Researcher: The target is 2-iminobutanoate/2-iminopropanoate deaminase from Alphaproteobacteria, possibly just one domain of it.

Target sequence: MLIRRNPETVAAPPNGRYSHSVETPENSRWLHIAGQVGIKPDGTIPNTIEEQDDQVWKNTMLVLENAGFGPDDIVKMTIYSTDPNCIDSHMENRKKYLNEGKMPATTWLNISSLATPALLIEMEAVAAKKV

Starting antibody Fv, numbered sequentially along each chain: VH: QVQLQQSDAELVKPGASVKISCKASGYTFTEYAMHWAKQKPEQGLEWIGYIFPDDGYTKYNEKFKGKATLTADKSSSTAYMQLNSLTSEDSAVYFCKRVPEDHWGQGTTLTVSS VL: DIQMTQSPASLSVSVGETVTITCRASENIDDDLAWYQQKQGKSPQLLVYAASKLADGVPSRFSGSGSGTQYSLKINSLQSEDFGSYYCQHNEMLPLTFGGGTRLEIK

Predicted structure:
């Protein structure tokens, strides 16, 4: 079971939308998830960052499922966004995919571009579960 | 205007191979995936796969792996689908389609006859 | 693979009637569904994407609805040019399967 901590000596994550730390149990198996981008199954890229964000989550969930992991096993996420104004909508949207009280450690970065201009958001993750 | 011009109808014998072309114009060929679909008379449509012409990346419907091979020639803005080891079950109309937006080729009829 | 079950397989109707065609997915497709119209001897044409959004140039008598596993295409006040075949297709995961089609014939 992952141990999620928000020490009182550090300002609380706004609305509990992430954890300051996530500790893994002994004898864990690990899954390193490459950055997922908002490309739909037919190879198209939606025009809005909100649509791409949702697709990024769907793609991440499929990668987890393929390896026998679930959303509660996510330890750390790093999100790369080209739109500094979308962090609140992303954090709200993650509630569709993640369980309350089980939020991963999270880093949000505003960047100038991703691999192509059409890509607006990318998310990489690390997951762990006891063997 | 986006146009997808497919090669002419083919009549071939069982066991042969065929290569169907889809020539694109009116857009930047390398920026969009090219999809292929099969339609038999009285049966619906089946998705075959797609190719990204920029790097040649492909995805296939598992049913068509080994049957279909998708390629693209960037210099001529032409996508190709090769169908191998033809049988009567391969007789169909084949379409190319660019996504997003609704742009289909006119279809290529393949008849496999002994 | 996600299976798409489309009904009815065929339908005979008169001009001016209202028609509903349904498409059931074997699992949730989260509104990642398109509807196509295909007239005899022609390529398919997109009518609806994202379950309910009309493609450019599609008359407002067409509408898509549904969620989860159940989706519908409705044609209000059917016109003579609306006869042909209709297909749904999902875009939730590969392979991108189509429904079996609905042939809409003049009565």
């Amino acid at each position: 079971m992952l141990i999620r901590r928000n020490p009182e000596t550090v300002a609380a994550p706004p609305n509990g939308r992430y954890s300051h730390s996530v500790e893994t149990p002994e004898n864990s198996r690990w899954l390193h998830i490459a950055g997922q981008v908002g490309i739909k199954p037919d190879g198209t890229i939606p025009n809005t960052i909100e649509e791409q964000d949702d697709q990024v989550w769907k793609n991440t969930m499929l990668v987890l499922e393929n390896a026998g992991f679930g959303p509660d096993d996510i330890v750390k996420m790093t999100i790369y966004s080209t739109d500094p104004n979308c962090i609140d909508s992303h954090m709200e949207n993650r509630k569709k995919y993640l369980n309350e009280g089980k939020m991963p450690a999270t880093t949000w970065l505003n960047i100038s571009s991703l691999a192509t201009p059409a890509l607006l958001i990318e998310m990489e993750a690390v997951a762990a579960k006891k063997v | 205007q986006v146009q997808l011009q497919q090669s002419d109808a083919e009549l071939v014998k069982p066991g042969a191979s065929v290569k169907i072309s889809c020539k694109a114009s009116g857009y930047t060929f390398t920026e969009y995936a090219m999809h292929w679909a099969k339609q038999k008379p009285e049966q619906g449509l089946e998705w075959i796969g797609y190719i990204f012409p920029d790097d040649g990346y492909t995805k296939y419907n598992e049913k068509f792996k080994g049957k279909a091979t998708l390629t693209a020639d960037k210099s001529s803005s032409t996508a190709y689908m090769q169908l191998n080891s033809l049988t009567s079950e391969d007789s169909a109309v084949y379409f190319c389609k660019r996504v997003p937006e609704d742009h289909w080729g006119q279809g290529t009829t393949l008849t496999v006859s002994s | 693979d996600i299976q798409m079950t489309q009904s009815p397989a065929s339908l005979s109707v008169s001009v001016g009637e209202t028609v509903t065609i349904t498409c059931r997915a074997s699992e949730n497709i989260d509104d990642d569904l398109a509807w196509y119209q295909q007239k005899q001897g022609k390529s398919p044409q997109l009518l609806v994407y994202a379950a309910s959004k009309l493609a450019d140039g599609v008359p407002s008598r067409f509408s898509g609805s549904g969620s989860g596993t159940q989706y519908s295409l409705k044609i209000n006040s059917l016109q003579s040019e609306d006869f042909g075949s209709y297909y749904c297709q999902h875009n939730e995961m590969l392979p991108l399967t189509f429904g079996g089609g609905t042939r809409l014939e003049i009565k």

Modeller: All structures and binding outcomes here are computed predictions, not laboratory measurements.

Researcher: With H: and L: marking the antibody's heavy and light chains, and target residues unprefixed, does the L:D30L mutant lose affinity?

Modeller: Yes, the predicted loss is large. In CDR-L1, L:D30 forms salt bridges with K58 and K96, though it also sits near the like-charged D54. With leucine, the complex has no reliable placement. In this setting, the bridges may be worth more than relief from that repulsion.

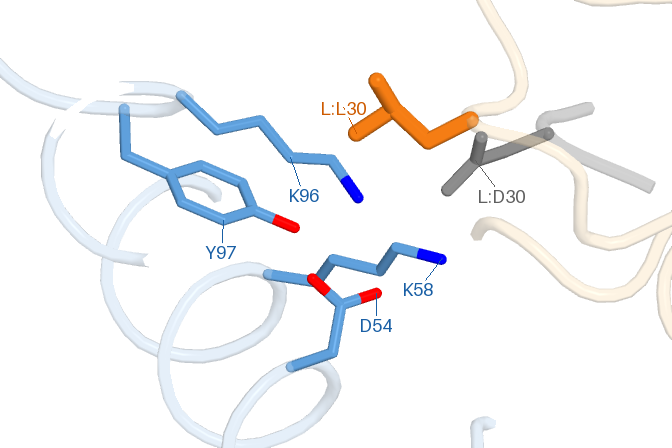
L:D30L near D54, K58, K96 and Y97, with the old side chain gray, the new one orange and target residues blue. These views use one predicted model apiece and draw its polar contacts as dashes; the description keeps to bonds found in a majority of the models.

Researcher: Is L:L94F worth synthesizing for tighter binding?

Modeller: No, it is predicted to bind far worse. L:L94 in CDR-L3 rests against P41 in a target loop. Phenylalanine is also hydrophobic, but may be too bulky here, and the binding geometry becomes uncertain.

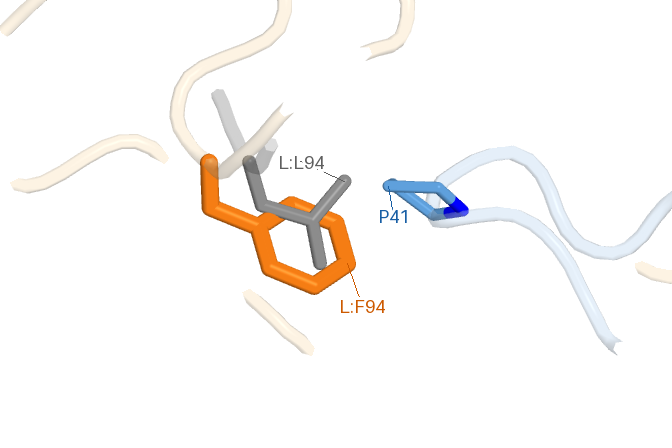
L:L94F beside P41.

Researcher: Tell me if H:F52S with L:D30Y compromises binding.

Modeller: Yes, severely, in the prediction. Serine removes the CDR-H2 ring lying against G43, while tyrosine removes the charge that pairs with K58 and K96. No clear arrangement emerges, and either change could be responsible.

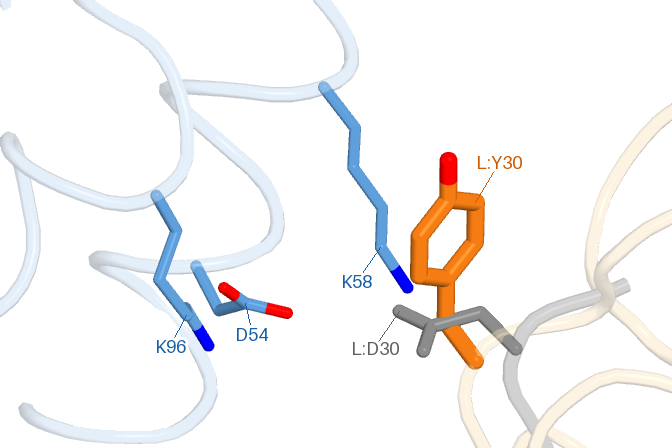
L:D30Y with D54, K58 and K96.

Researcher: Up, down or flat: how does H:F52Q with H:P100S affect binding?

Modeller: Predicted sharply down. H:F52 covers G43, and H:P100 in CDR-H3 touches T44. Both become polar, and losing proline may loosen the loop. The mutant cannot be placed with confidence, and the two effects cannot be separated.

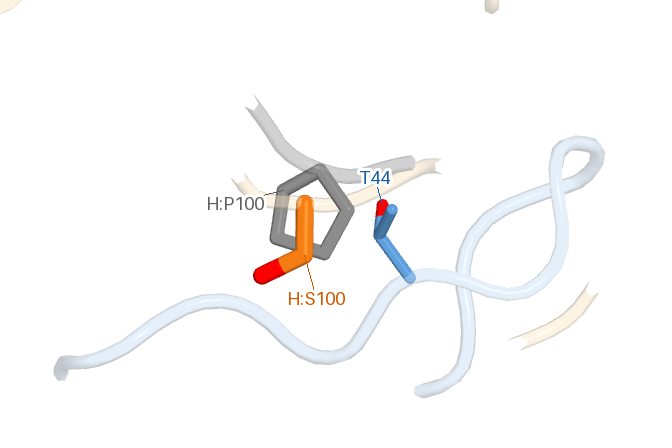
H:P100S next to T44.

Researcher: Does H:P100R with L:L96F lose affinity?

Modeller: Yes, a great deal is predicted to go. H:P100 meets T44, and L:L96 in CDR-L3 lies against D42. Both replacements are larger, so crowding is plausible at either site, but the modelled complex is too uncertain to say.

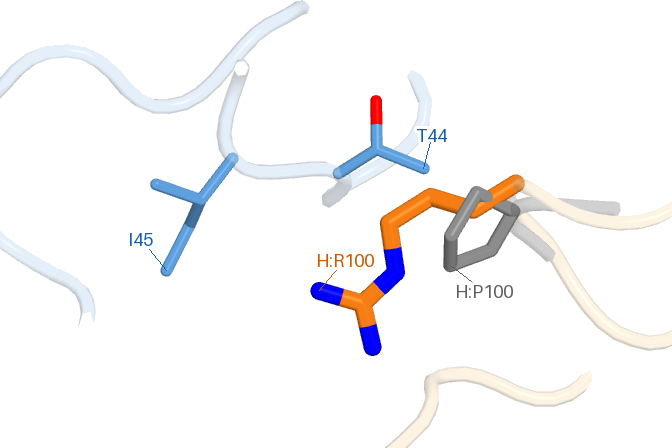
H:P100R near T44 and I45, overlaid on the incumbent's pose.

Researcher: Is H:Y50M worth making?

Modeller: No, expect much weaker binding. H:Y50 in CDR-H2 presses against D42. Flexible methionine probably cannot replace the ring's broad, firm surface, and no dependable binding mode remains.

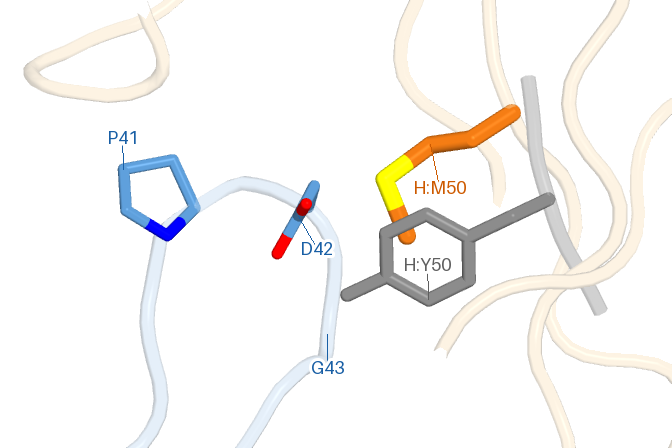
H:Y50M with P41, D42 and G43.

Researcher: Tell me if L:N91E compromises binding.

Modeller: Yes, predicted binding is badly compromised. L:N91 in CDR-L3 hydrogen-bonds to both the side chain and backbone of D42. Glutamate loses the amide donor and brings negative charge toward an aspartate, which may explain why the mutant finds no settled position.

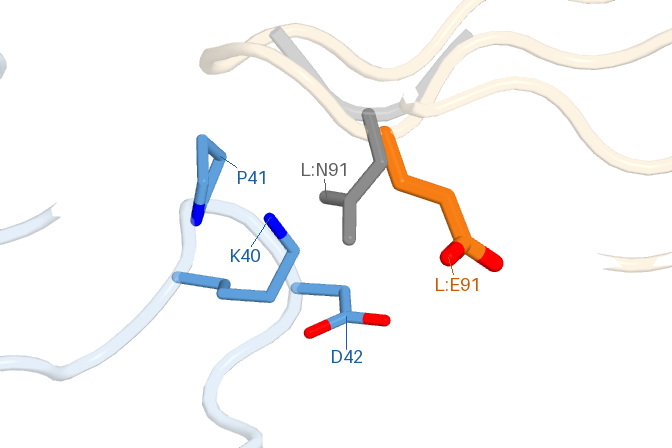
L:N91E with K40, P41 and D42, overlaid on the incumbent's pose.

Researcher: Up, down or flat for H:V99M?

Modeller: Far down, as computed. H:V99 in CDR-H3 nestles against T44. The longer methionine may not fit where compact, branched valine does, though its own contacts are unresolved.

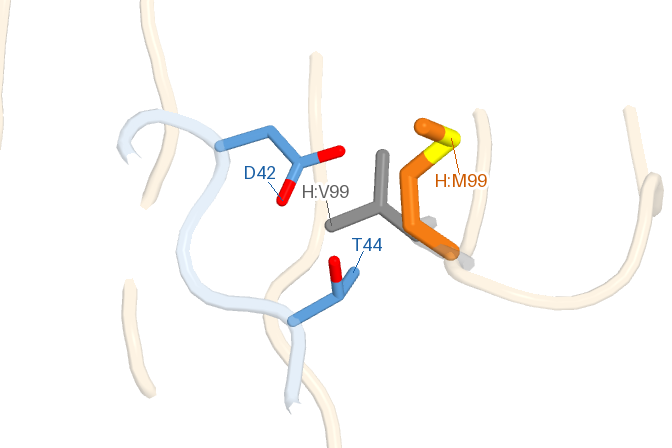
H:V99M near D42 and T44.

Researcher: Does L:D32L lose affinity?

Modeller: Yes, modelled affinity falls steeply. L:D32 in CDR-L1 forms salt bridges with K40 and K58. Leucine is similar in size but uncharged, so losing those pairings is the likely reason no convincing complex appears.

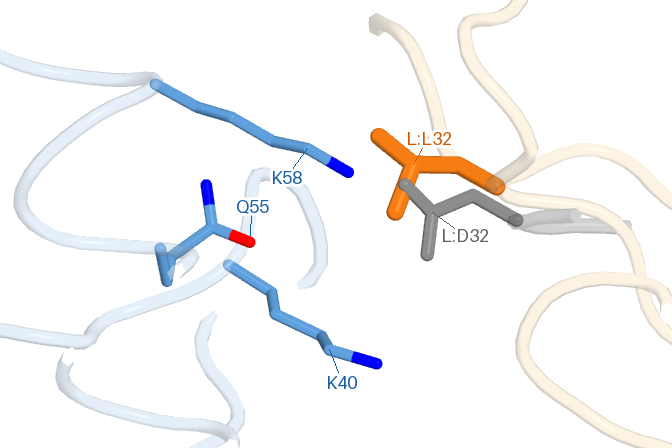
L:D32L among K40, Q55 and K58.

Researcher: Would H:H35E be worth synthesizing?

Modeller: No, its predicted binding is much poorer. H:H35 in CDR-H1 touches D42 and hydrogen-bonds to its backbone. Glutamate probably cannot reproduce that fit and may repel D42 too, leaving the interface ill-defined.

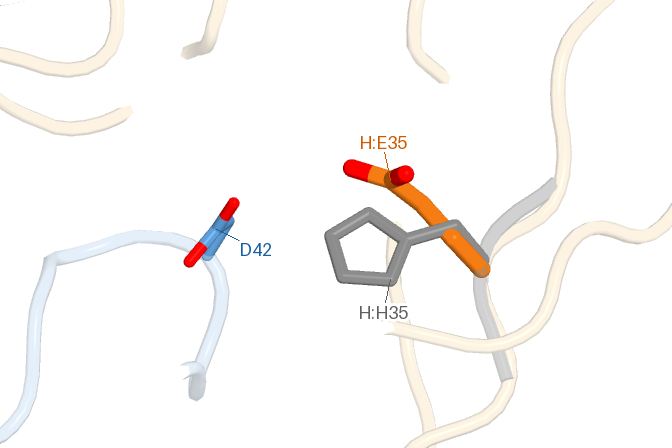
H:H35E beside D42.

Researcher: Tell me if L:E92R with L:M93K compromises binding.

Modeller: It doesn't; it is predicted to strengthen it, and this mutant becomes the incumbent. In CDR-L3, L:E92 has a salt bridge with K58, which arginine trades for a packing contact. L:M93 only grazes P41 and L62, whereas lysine settles against L62. The backbone of L:D30 also gains a hydrogen bond to K58. The long hydrocarbon stems of both new residues may suit this helix surface, but neither change can be credited alone.

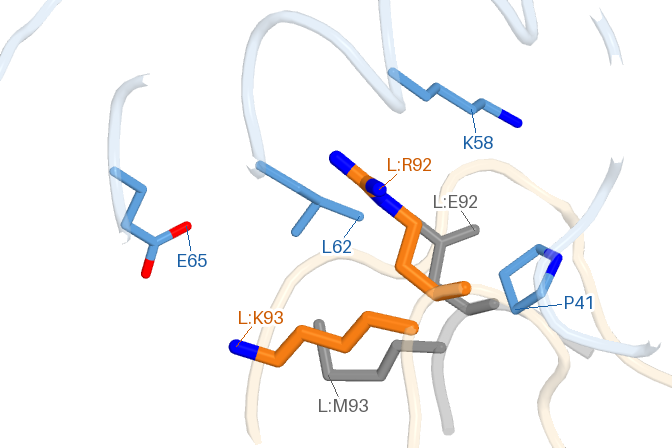
L:E92R and L:M93K with P41, K58, L62 and E65.

Researcher: Building on that incumbent, is L:L96Y up, down or flat?

Modeller: Down by a wide margin in the prediction, with no trustworthy placement. L:L96 lies against D42, and an aromatic ring may overfill that space. That would also fit the earlier mutant containing L:L96F.

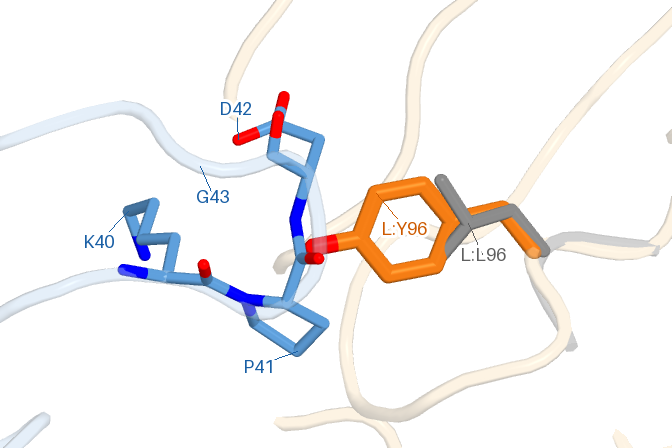
L:L96Y with K40, P41, D42 and G43, overlaid on the incumbent's pose.

Researcher: Does H:H35M lose affinity?

Modeller: Yes, the expected loss is large, and the geometry is again uncertain. Methionine cannot replace histidine's hydrogen bond to the D42 backbone. Since it is neutral, charge alone cannot explain both results here; the ring's shape and hydrogen bond probably matter.

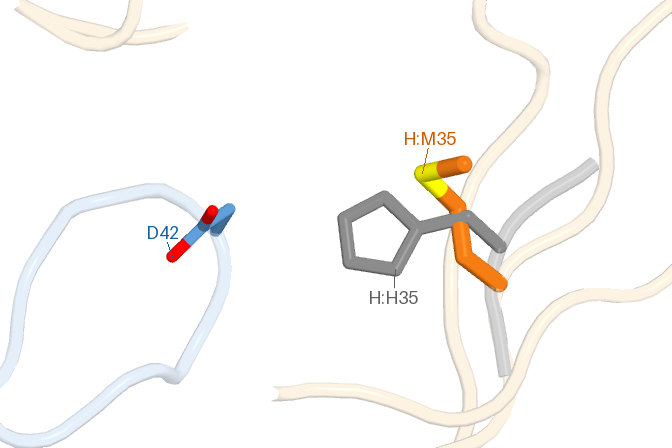
H:H35M next to D42.

Researcher: Is L:D30E with L:N91M worth making?

Modeller: No, it is predicted to bind much more weakly, with no clear binding mode. Glutamate keeps the charge facing K58 and K96 but lengthens its reach, while methionine gives up the side-chain hydrogen bonding to D42. I suspect the latter, given L:N91E, but this pair cannot establish it.

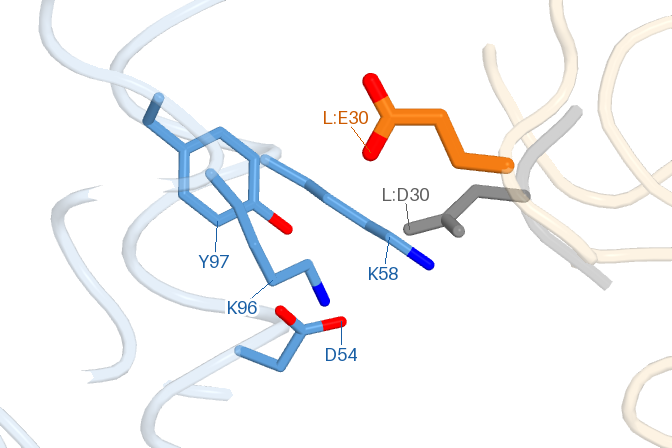
L:D30E with D54, K58, K96 and Y97.

Researcher: Tell me if H:A33I compromises binding.

Modeller: No, predicted binding improves, making this the new incumbent. H:A33 in CDR-H1 only brushes D42. Isoleucine reaches G43, while H:F52 loses its contact there. Glycine has no side chain, so its exposed backbone may welcome a close, branched hydrophobic partner.

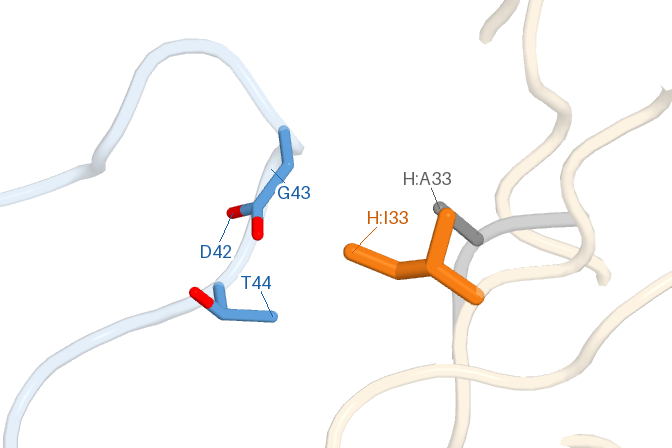
H:A33I with D42, G43 and T44.

Researcher: Up, down or flat for H:Y50L with L:N91R?

Modeller: Steeply down, by prediction. Leucine removes the ring now covering D42 and G43. Arginine complements the charge of D42, but may be too long to bond as asparagine does. The complex is unresolved, and both positions have already proved sensitive to single changes.

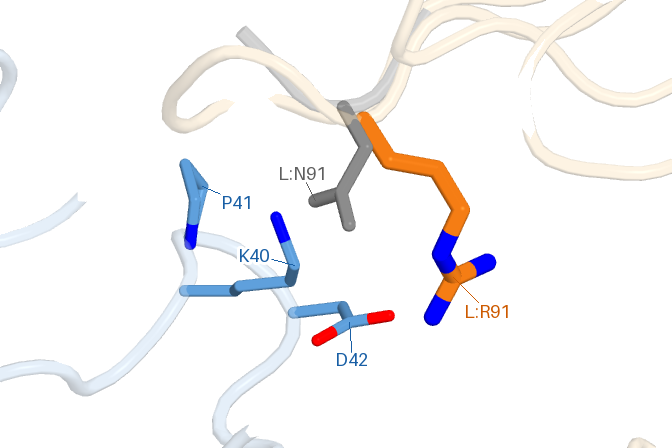
L:N91R with K40, P41 and D42, overlaid on the incumbent's pose.

Researcher: Does L:D30L lose affinity when made on the present incumbent?

Modeller: No, it gains predicted affinity and becomes the incumbent. The salt bridges with K58 and K96 go, but so does the like charge near D54. Leucine keeps contact with K58 and adds a hydrogen bond to it from its own backbone, while L:R92 shifts its packing from K58 to L62. The same change is very damaging in the starting design. Perhaps the three changes carried forward now hold the complex well enough to spare those bridges, though the contacts do not show which matters.

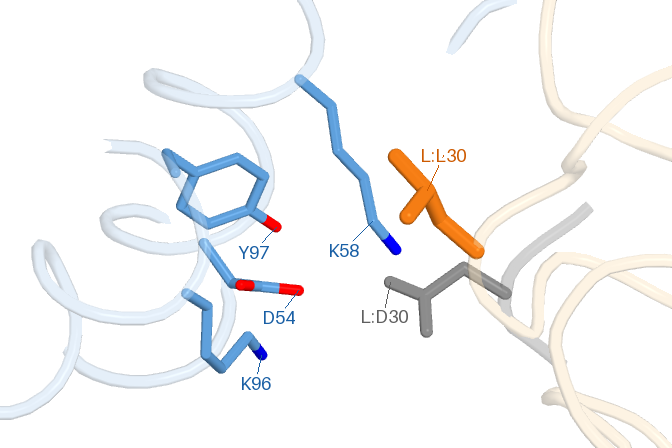
L:D30L with D54, K58, K96 and Y97.

Researcher: Which design is best overall?

Modeller: That last mutant, carrying H:A33I, L:D30L, L:E92R and L:M93K. It is predicted to bind far better than the start, with a confidently modelled interface.

Its sequence: VH: QVQLQQSDAELVKPGASVKISCKASGYTFTEYIMHWAKQKPEQGLEWIGYIFPDDGYTKYNEKFKGKATLTADKSSSTAYMQLNSLTSEDSAVYFCKRVPEDHWGQGTTLTVSS VL: DIQMTQSPASLSVSVGETVTITCRASENILDDLAWYQQKQGKSPQLLVYAASKLADGVPSRFSGSGSGTQYSLKINSLQSEDFGSYYCQHNRKLPLTFGGGTRLEIK

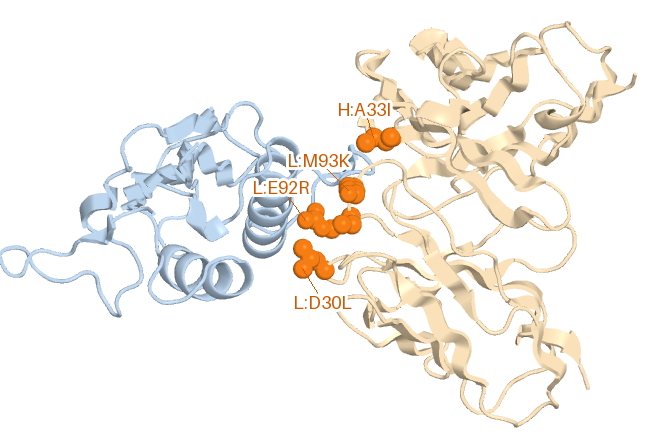
The whole final complex, with the target pale blue, the binder pale orange and side chains that differ from the start as orange spheres.

Researcher: What does this target want from a binder?

Modeller: The predictions favor a close fit around P41 to T44, centered on D42. Keep histidine at H:35 and asparagine at L:91 for hydrogen bonds, with an aromatic ring at H:50 and leucine at L:96 enclosing D42. Aliphatic side chains suit its neighbors: L:L94 at P41, H:I33 at G43 and H:V99 at T44, which H:P100 also touches.

On the helix, the predictions favor an acid at L:32 for K58, and the long pair L:R92 and L:K93 against L62. L:K53 adds a salt bridge with E51. Leucine at L:30 is favored only with the other retained changes present.

Avoid acids next to D42, aromatic rings at L:94 or L:96, methionine at H:35, H:50 or H:99, and loss of the L:32 charge. The predicted gains come from the edges of this patch, with its central contacts left intact.